Biochemist: The target is a GST N-terminal domain-containing protein.

Target sequence: MTVHADDLALYHHELCGFCMRVRSVMERLGLTMEMRDIRREPGHRQALIEDGGRGMVPCLLITSPDGTQTWLYESSDIIAYLVERFGTAGEAARG

Starting minibinder sequence: DNNGVDVPGMSEDEAVDLLARIYRRQMPGPLEELKNLVRYLAELPDRREAFEILREDALKMTPSDARLMIRVARRALRLAYARR

This is the structural model for those sequences.
């Protein structure tokens, strides 16, 4: 079963090893979201710096229903967030 | 420490394996996924660009891991590009 998260966007690029880890977790979770590639679209790197505060990837942008934005920068934190929100009991037990 | 590693003597497979293991120390995940990264990078026309991408990731690591990662990355890319 595949779930699309309308409230999430991932800033990444395809050749970043840490980004690959996040994308692999998304695949295992059956999760899709808006993907913002900073190498294909330089404006995305600018948004990271100006709006997020750092020009680093991966970064998960979480938008609340009221429009409040959270910029989550650490790949381990991103993975923990995704697993907690979209994971099953079996996947959580495996790690 | 990492200074005892014979990087100039490594085969491509050995360098790719070590590179993947350095990444895995930063966060858990399947080793095989990380081994594919060098293959993808070697598709770039410019080896210097491929190396800079890996160096950018190294900046997110501990100083000791970053130093080893940079040495191993240079070796892995040199061998992968020579094979093209």
């Amino acid at each position: 079963m595949t779930v699309h998260a309308d409230d999430l966007a991932l800033y990444h690029h395809e050749l970043c090893g840490f980004c690959m880890r996040v994308r692999s977790v998304m695949e295992r979770l059956g999760l899709t979201m808006e993907m913002r590639d900073i190498r294909r679209e330089p404006g995305h790197r600018q948004a990271l710096i100006e709006d997020g505060g750092r020009g680093m990837v991966p970064c998960l942008l979480i938008t609340s229903p009221d429009g409040t934005q959270t910029w989550l920068y650490e790949s381990s934190d991103i993975i923990a967030y995704l697993v907690e929100r979209f994971g099953t009991a079996g996947e959580a037990a495996r790690g | 420490d990492n200074n005892g590693v014979d990087v100039p003597g490594m085969s491509e497979d050995e360098a790719v394996d070590l590179l993947a293991r350095i990444y895995r120390r930063q966060m858990p995940g399947p080793l095989e996924e990380l081994k594919n990264l060098v293959r993808y990078l070697a598709e770039l026309p410019d080896r210097r660009e491929a190396f800079e991408i890996l160096r950018e990731d190294a900046l997110k690591m501990t100083p000791s891991d970053a130093r080893l990662m940079i040495r191993v990355a240079r070796r892995a890319l040199r061998l992968a590009y020579a094979r093209r």

Structural biologist: All the structures and binding effects we discuss are computed, not measured.

Biochemist: The first mutant is G29M, in a binder loop where glycine's backbone hydrogen-bonds to target R21. What happens?

Structural biologist: It is predicted to be highly advantageous and becomes the current lead. M29 lies against target M20, R21 and S24, probably covering helix surface that glycine leaves bare. Binder P28 trades its backbone hydrogen bond to target R21 for packing, binder I53 reaches target H13, and binder Y23 leaves target F18.

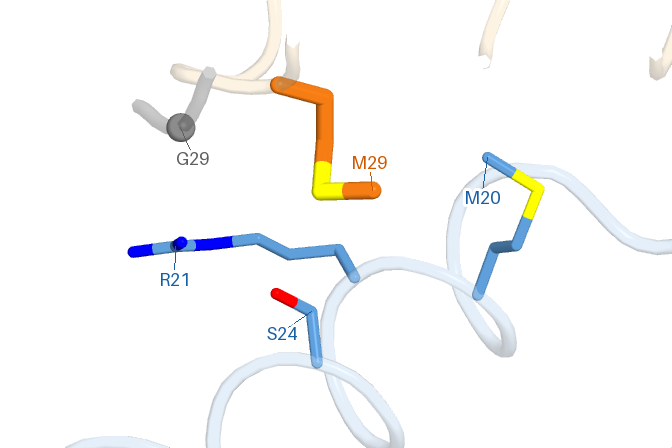
G29M beside target M20, R21 and S24, with the old residue gray, the new one orange and target residues blue. The close-ups each come from a single predicted structure, whose polar contacts are dashed; the text counts only contacts that most of the models share.

Biochemist: In binder helix 3, E49 forms a salt bridge with target R39. How does E49V fare?

Structural biologist: This replacement is predicted to be damaging, so E49 stays. Valine only grazes target R39, and losing the charge pair is the likely cost.

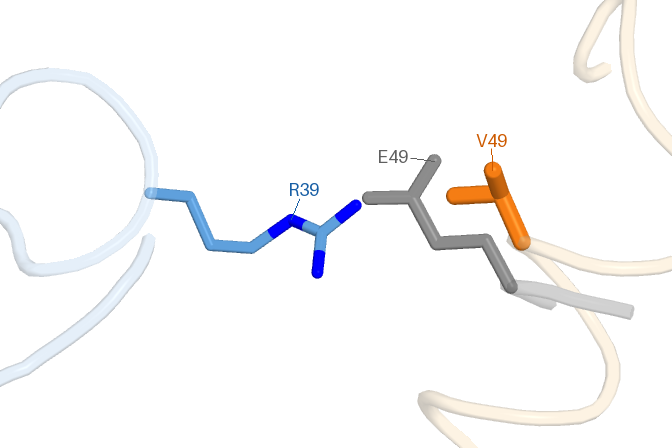
E49V beside target R39.

Biochemist: Y40R+L41V changes binder helix 2, where Y40 skims target L15 and L41 rests against it. What is the result?

Structural biologist: The pair is predicted to be advantageous and joins G29M in the current lead. Both new side chains contact target L15, and binder I53 gains contact with target R39. Since the replacements come together, neither can take the credit alone.

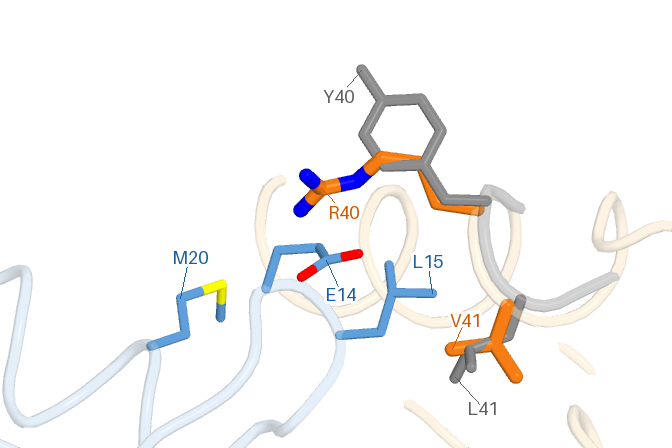
Y40R+L41V with target E14, L15 and M20.

Biochemist: What about P45E, at a binder loop position with no lasting target contact?

Structural biologist: It is predicted to be tolerated, with no real change, and the current lead keeps P45. Glutamate finds no steady partner either, which may be why the added charge matters little.

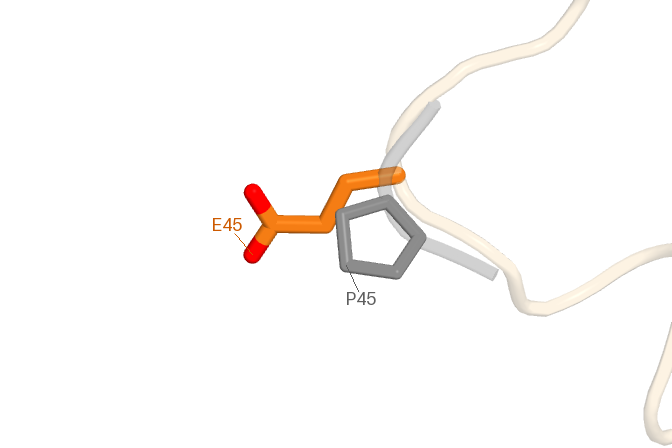
P45E, with no target residue close enough to draw.

Biochemist: Next door, binder L44 leans on target L15. What does L44I do?

Structural biologist: Predicted binding is about level, so it is tolerated but not adopted. Isoleucine also meets target L15, suggesting that either branching pattern supplies enough nonpolar surface.

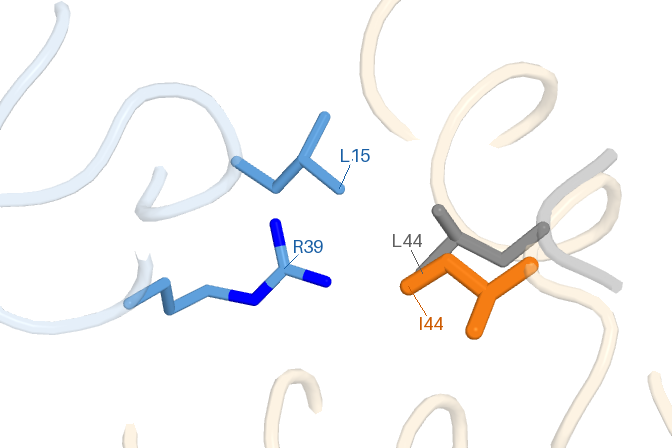
L44I with target L15 and R39.

Biochemist: R40A+V41T replaces two binder residues that both touch target L15. How does it compare?

Structural biologist: The pair is predicted to be tolerated, with no gain, so R40 and V41 remain. Alanine and threonine hardly reach target L15. Close packing here thus seems dispensable, and these contacts do not explain the earlier benefit of Y40R+L41V.

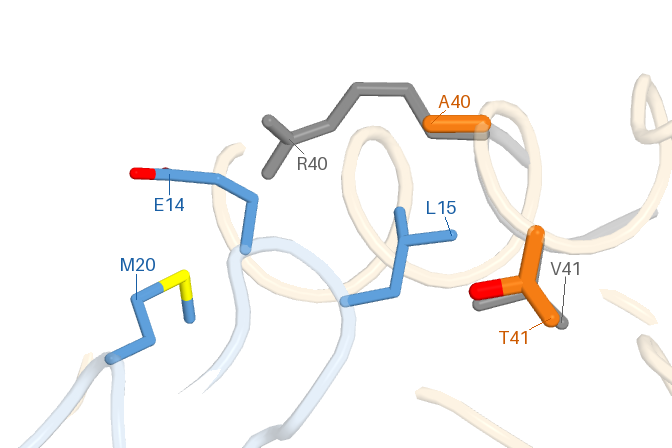
R40A+V41T with target E14, L15 and M20.

Biochemist: In binder helix 3, I53 contacts target H13, L15 and R39, while D57 hydrogen-bonds to the backbone of target G17 and touches F18 beside it. What comes of I53N+D57M?

Structural biologist: That mutant is predicted to be severely damaging. N53 still touches target L15 and hydrogen-bonds to its backbone and to target R39, but M57 merely brushes target L15, G17 and F18. Binder E56 gains a hydrogen bond to target H13, while binder Y23, M27 and M29 lose target G17, R21 and S24, respectively. The new bonds apparently cannot offset the lost packing and aspartate bond, though either replacement could be responsible.

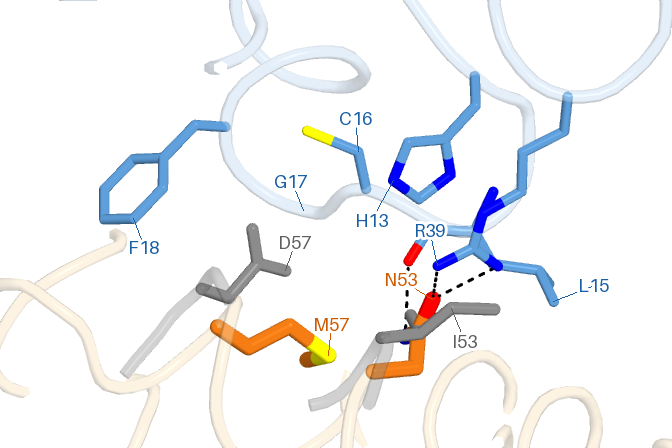
I53N+D57M with target H13, L15, C16, G17, F18 and R39.

Biochemist: E33R reverses a charge in binder helix 2, where E33 only grazes target M20. Does it matter?

Structural biologist: The reversal is predicted to be tolerated, essentially neutral, and is not kept. Arginine makes only glancing contact with target M20 and S24, so neither charge seems to have an important partner.

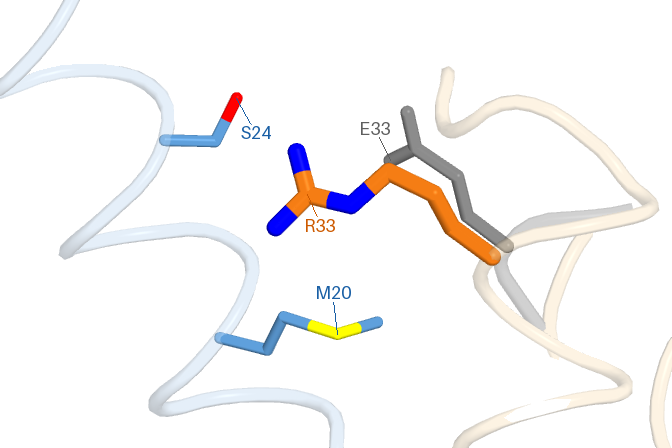
E33R near target M20 and S24.

Biochemist: Binder M29 sits against target M20, R21 and S24. What about M29L?

Structural biologist: Leucine is predicted to be tolerated, on a par with methionine, which stays. It retains only the contact with target M20, hinting that this hydrophobic contact is the useful part.

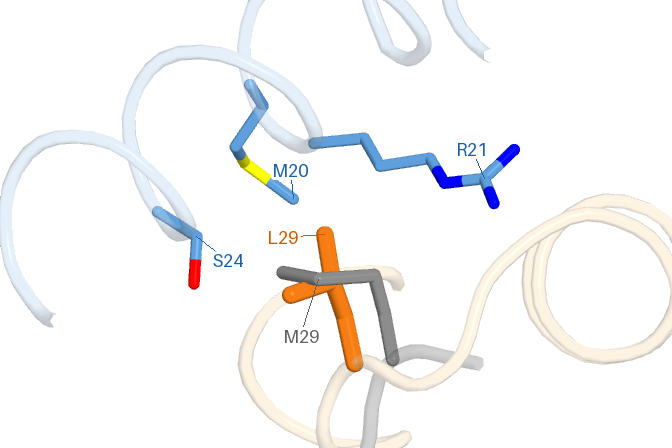
M29L beside target M20, R21 and S24.

Biochemist: M29Q+E56K alters that same loop residue along with binder E56, which salt-bridges from helix 3 to target R45. What follows?

Structural biologist: The combination is predicted to be very damaging, and no reliable bound arrangement emerges. Glutamine is more polar than methionine, and lysine might repel target R45, but their effects cannot be separated.

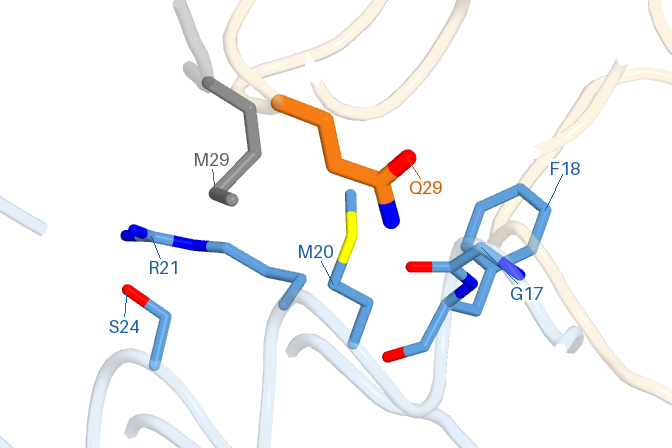
M29Q, with the mutant laid onto the current lead's pose, near target M20, R21 and S24.

Biochemist: Y23 in binder helix 1 touches target G17, whose backbone bonds to binder D57. How does Y23R+D57L do?

Structural biologist: It is predicted to be highly damaging, leaving the binder's placement uncertain. Leucine's side chain cannot accept that hydrogen bond, a plausible cause, although the arginine may contribute.

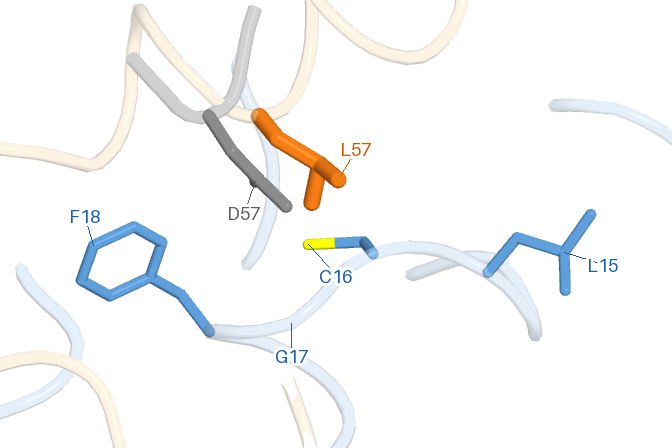
D57L, with the mutant overlaid on the current lead's pose, near target L15, C16, G17 and F18.

Biochemist: And D57T alone, at the binder's contact with target G17 and F18?

Structural biologist: By itself it is predicted to be severely damaging, with no trustworthy model of the complex. This isolates the importance of D57. A carboxylate suits the exposed backbone NH groups at the start of a helix, where target G17 sits, and neutral, branched threonine probably cannot fill that role.

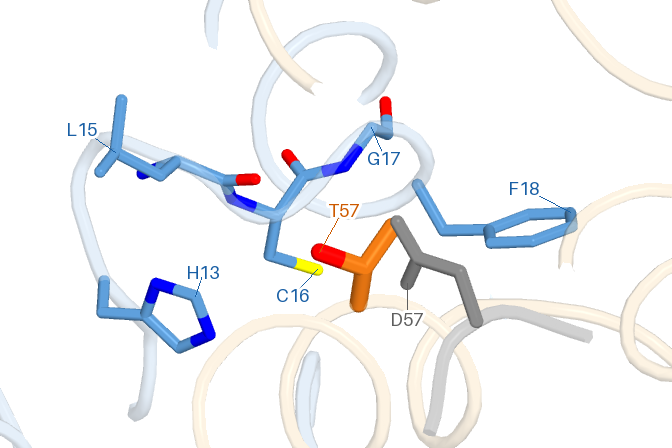
D57T laid onto the current lead's pose, with target H13, L15, C16, G17 and F18.

Biochemist: A66R+M69F lies in binder helix 4, where neither original residue steadily touches the target. Any effect?

Structural biologist: The pair is predicted to be tolerated, making little difference, and the current lead stands. Neither new side chain engages the target, presumably because both lie outside the interface.

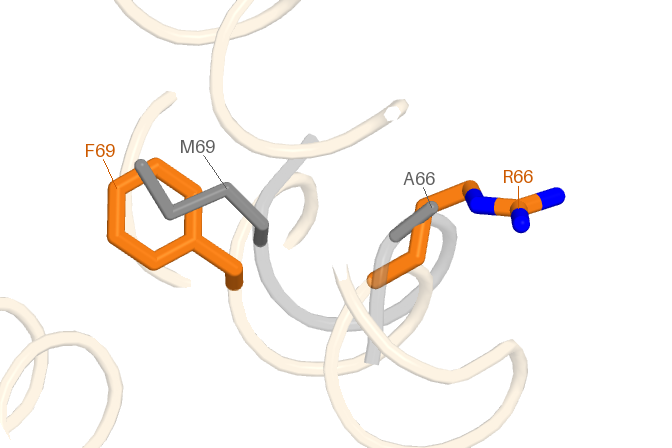
A66R+M69F, with no target residue near enough to show.

Biochemist: L37V+D57Y changes L37 in binder helix 2, which contacts target L15 and M20, plus the aspartate bonded to target G17. What is the verdict?

Structural biologist: Together they are predicted to be very damaging, and the binder has no dependable docking position. Losing D57 could suffice, given D57T, so this says little about valine at 37.

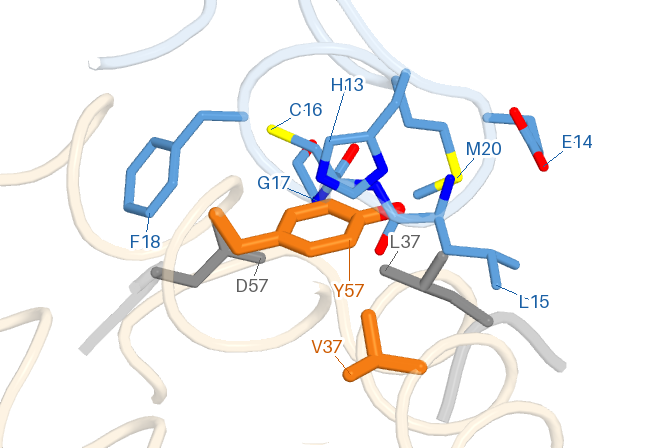
L37V+D57Y superimposed on the current lead's pose, near target L15, G17, F18 and M20.

Biochemist: Binder loop residue M27 nestles against target G17, F18 and R21. What happens with M27K?

Structural biologist: Lysine is predicted to be highly damaging. It still meets target F18 and R21 and hydrogen-bonds to target S76, but loses target G17. Binder M29 also loses target S24, and binder L37 loses target M20. A positive charge probably sits poorly on this partly nonpolar patch beside an arginine.

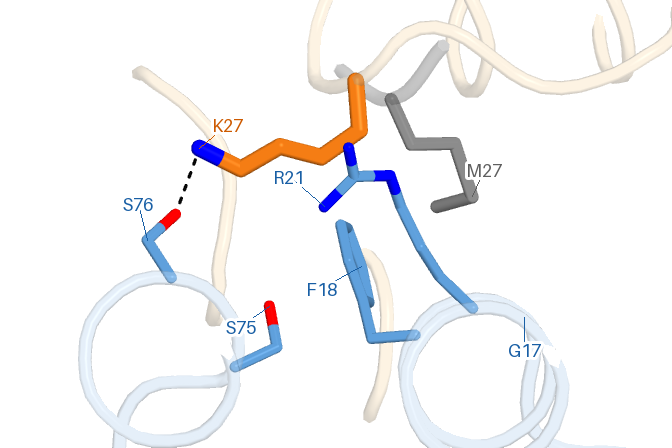
M27K with target G17, F18, R21, S75 and S76.

Biochemist: Binder P28 rests on target R21, and binder L37 on target L15 and M20. How about P28G+L37F?

Structural biologist: This mutant is predicted to be damaging. G28 has no stable target contact, while F37 spreads across target L15, C16, G17 and M20. Binder Y23 and M29 lose target G17 and S24, respectively. The ring may crowd its neighbors, or glycine may loosen the loop.

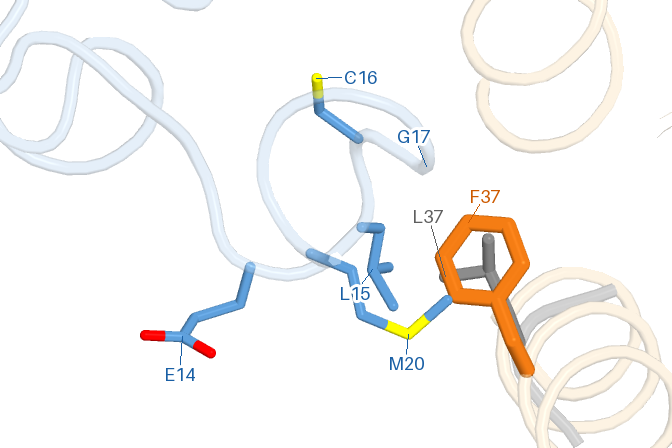
L37F with target E14, L15, C16, G17 and M20.

Biochemist: M29W puts tryptophan where the binder's methionine meets target M20, R21 and S24. How does that go?

Structural biologist: The replacement is predicted to be damaging. W29 keeps target M20 and S24 but not R21, and binder Y23 loses target G17. Leucine also gives up target R21 without penalty, so the ring's bulk is the likelier problem.

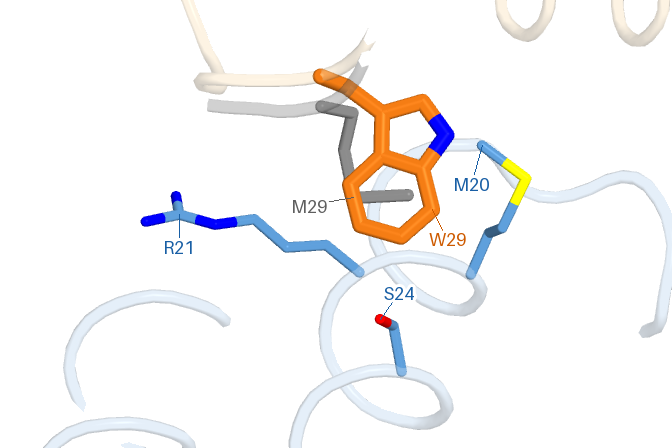
M29W beside target M20, R21 and S24.

Biochemist: Binder V41 touches target L15, and binder E56 pairs with target R45. What does V41F+E56W give?

Structural biologist: It is predicted to be severely damaging. F41 still contacts target L15, W56 exchanges the salt bridge for contact with target M56, and binder Y23 loses target G17. The missing charge pair is a reasonable suspect, but added bulk at either position could also matter.

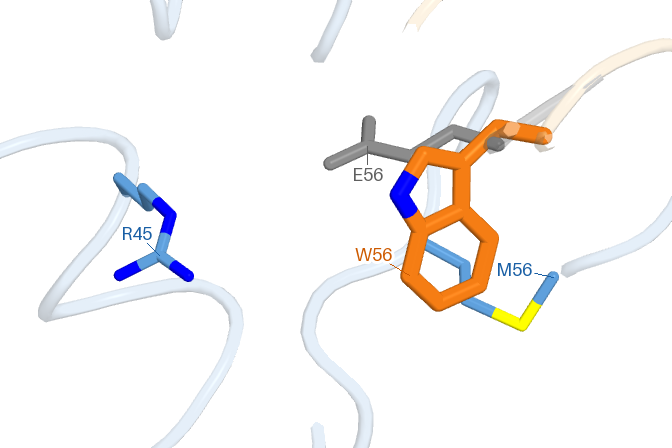
Binder E56W with target R45 and M56.

Biochemist: K60 in binder helix 3 lies along target F18 and M56 and hydrogen-bonds to the backbone of target V57. What about K60F?

Structural biologist: Phenylalanine is predicted to be very damaging, with no convincing bound structure. Lysine probably does two jobs, packing with its carbon chain and donating a hydrogen bond from its tip, and phenylalanine cannot do the second.

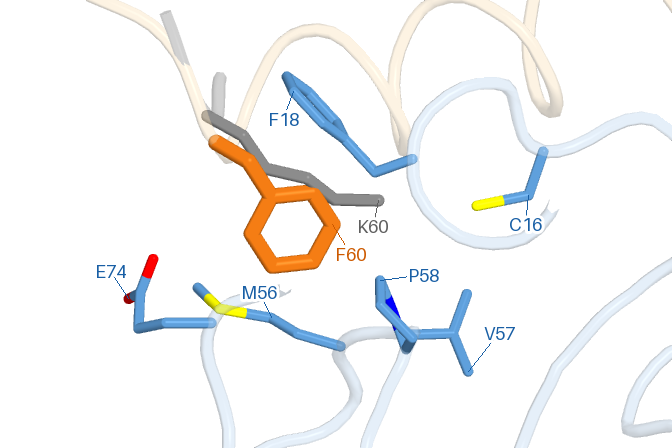
K60F laid onto the current lead's pose, near target F18, M56, V57 and P58.

Biochemist: Which design comes out best overall?

Structural biologist: The one carrying G29M+Y40R+L41V. That combination is predicted to be highly advantageous over the start, and its interface is modelled with confidence.

Final sequence: DNNGVDVPGMSEDEAVDLLARIYRRQMPMPLEELKNLVRRVAELPDRREAFEILREDALKMTPSDARLMIRVARRALRLAYARR

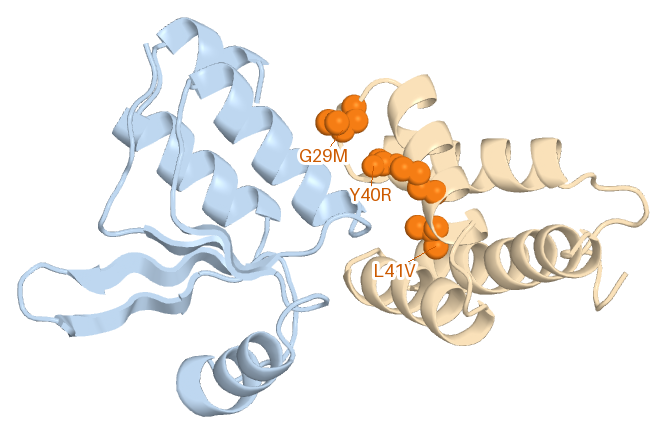
The final complex, with the target pale blue, the binder pale orange and binder M29, R40 and V41 as orange spheres.

Biochemist: So what does this target want from a binder?

Structural biologist: The predictions favor nonpolar packing around target L15, F18 and M20, supported by well-placed polar groups. On the binder, single replacements argue for aspartate at 57 and lysine at 60 to bond with the target backbone, methionine at 27, and glutamate at 49 opposite target R39. Position 29 favors a medium-sized hydrophobic residue, methionine or leucine. Keeping binder Y23, P28, L37, I53 and E56 looks prudent, though that evidence comes only from paired replacements.

Binder positions 33, 40, 41, 44, 45, 66 and 69 allow some variation. The predictions disfavor removing the backbone bonds at 57 and 60, breaking salt bridges, or placing lysine at 27 or tryptophan at 29.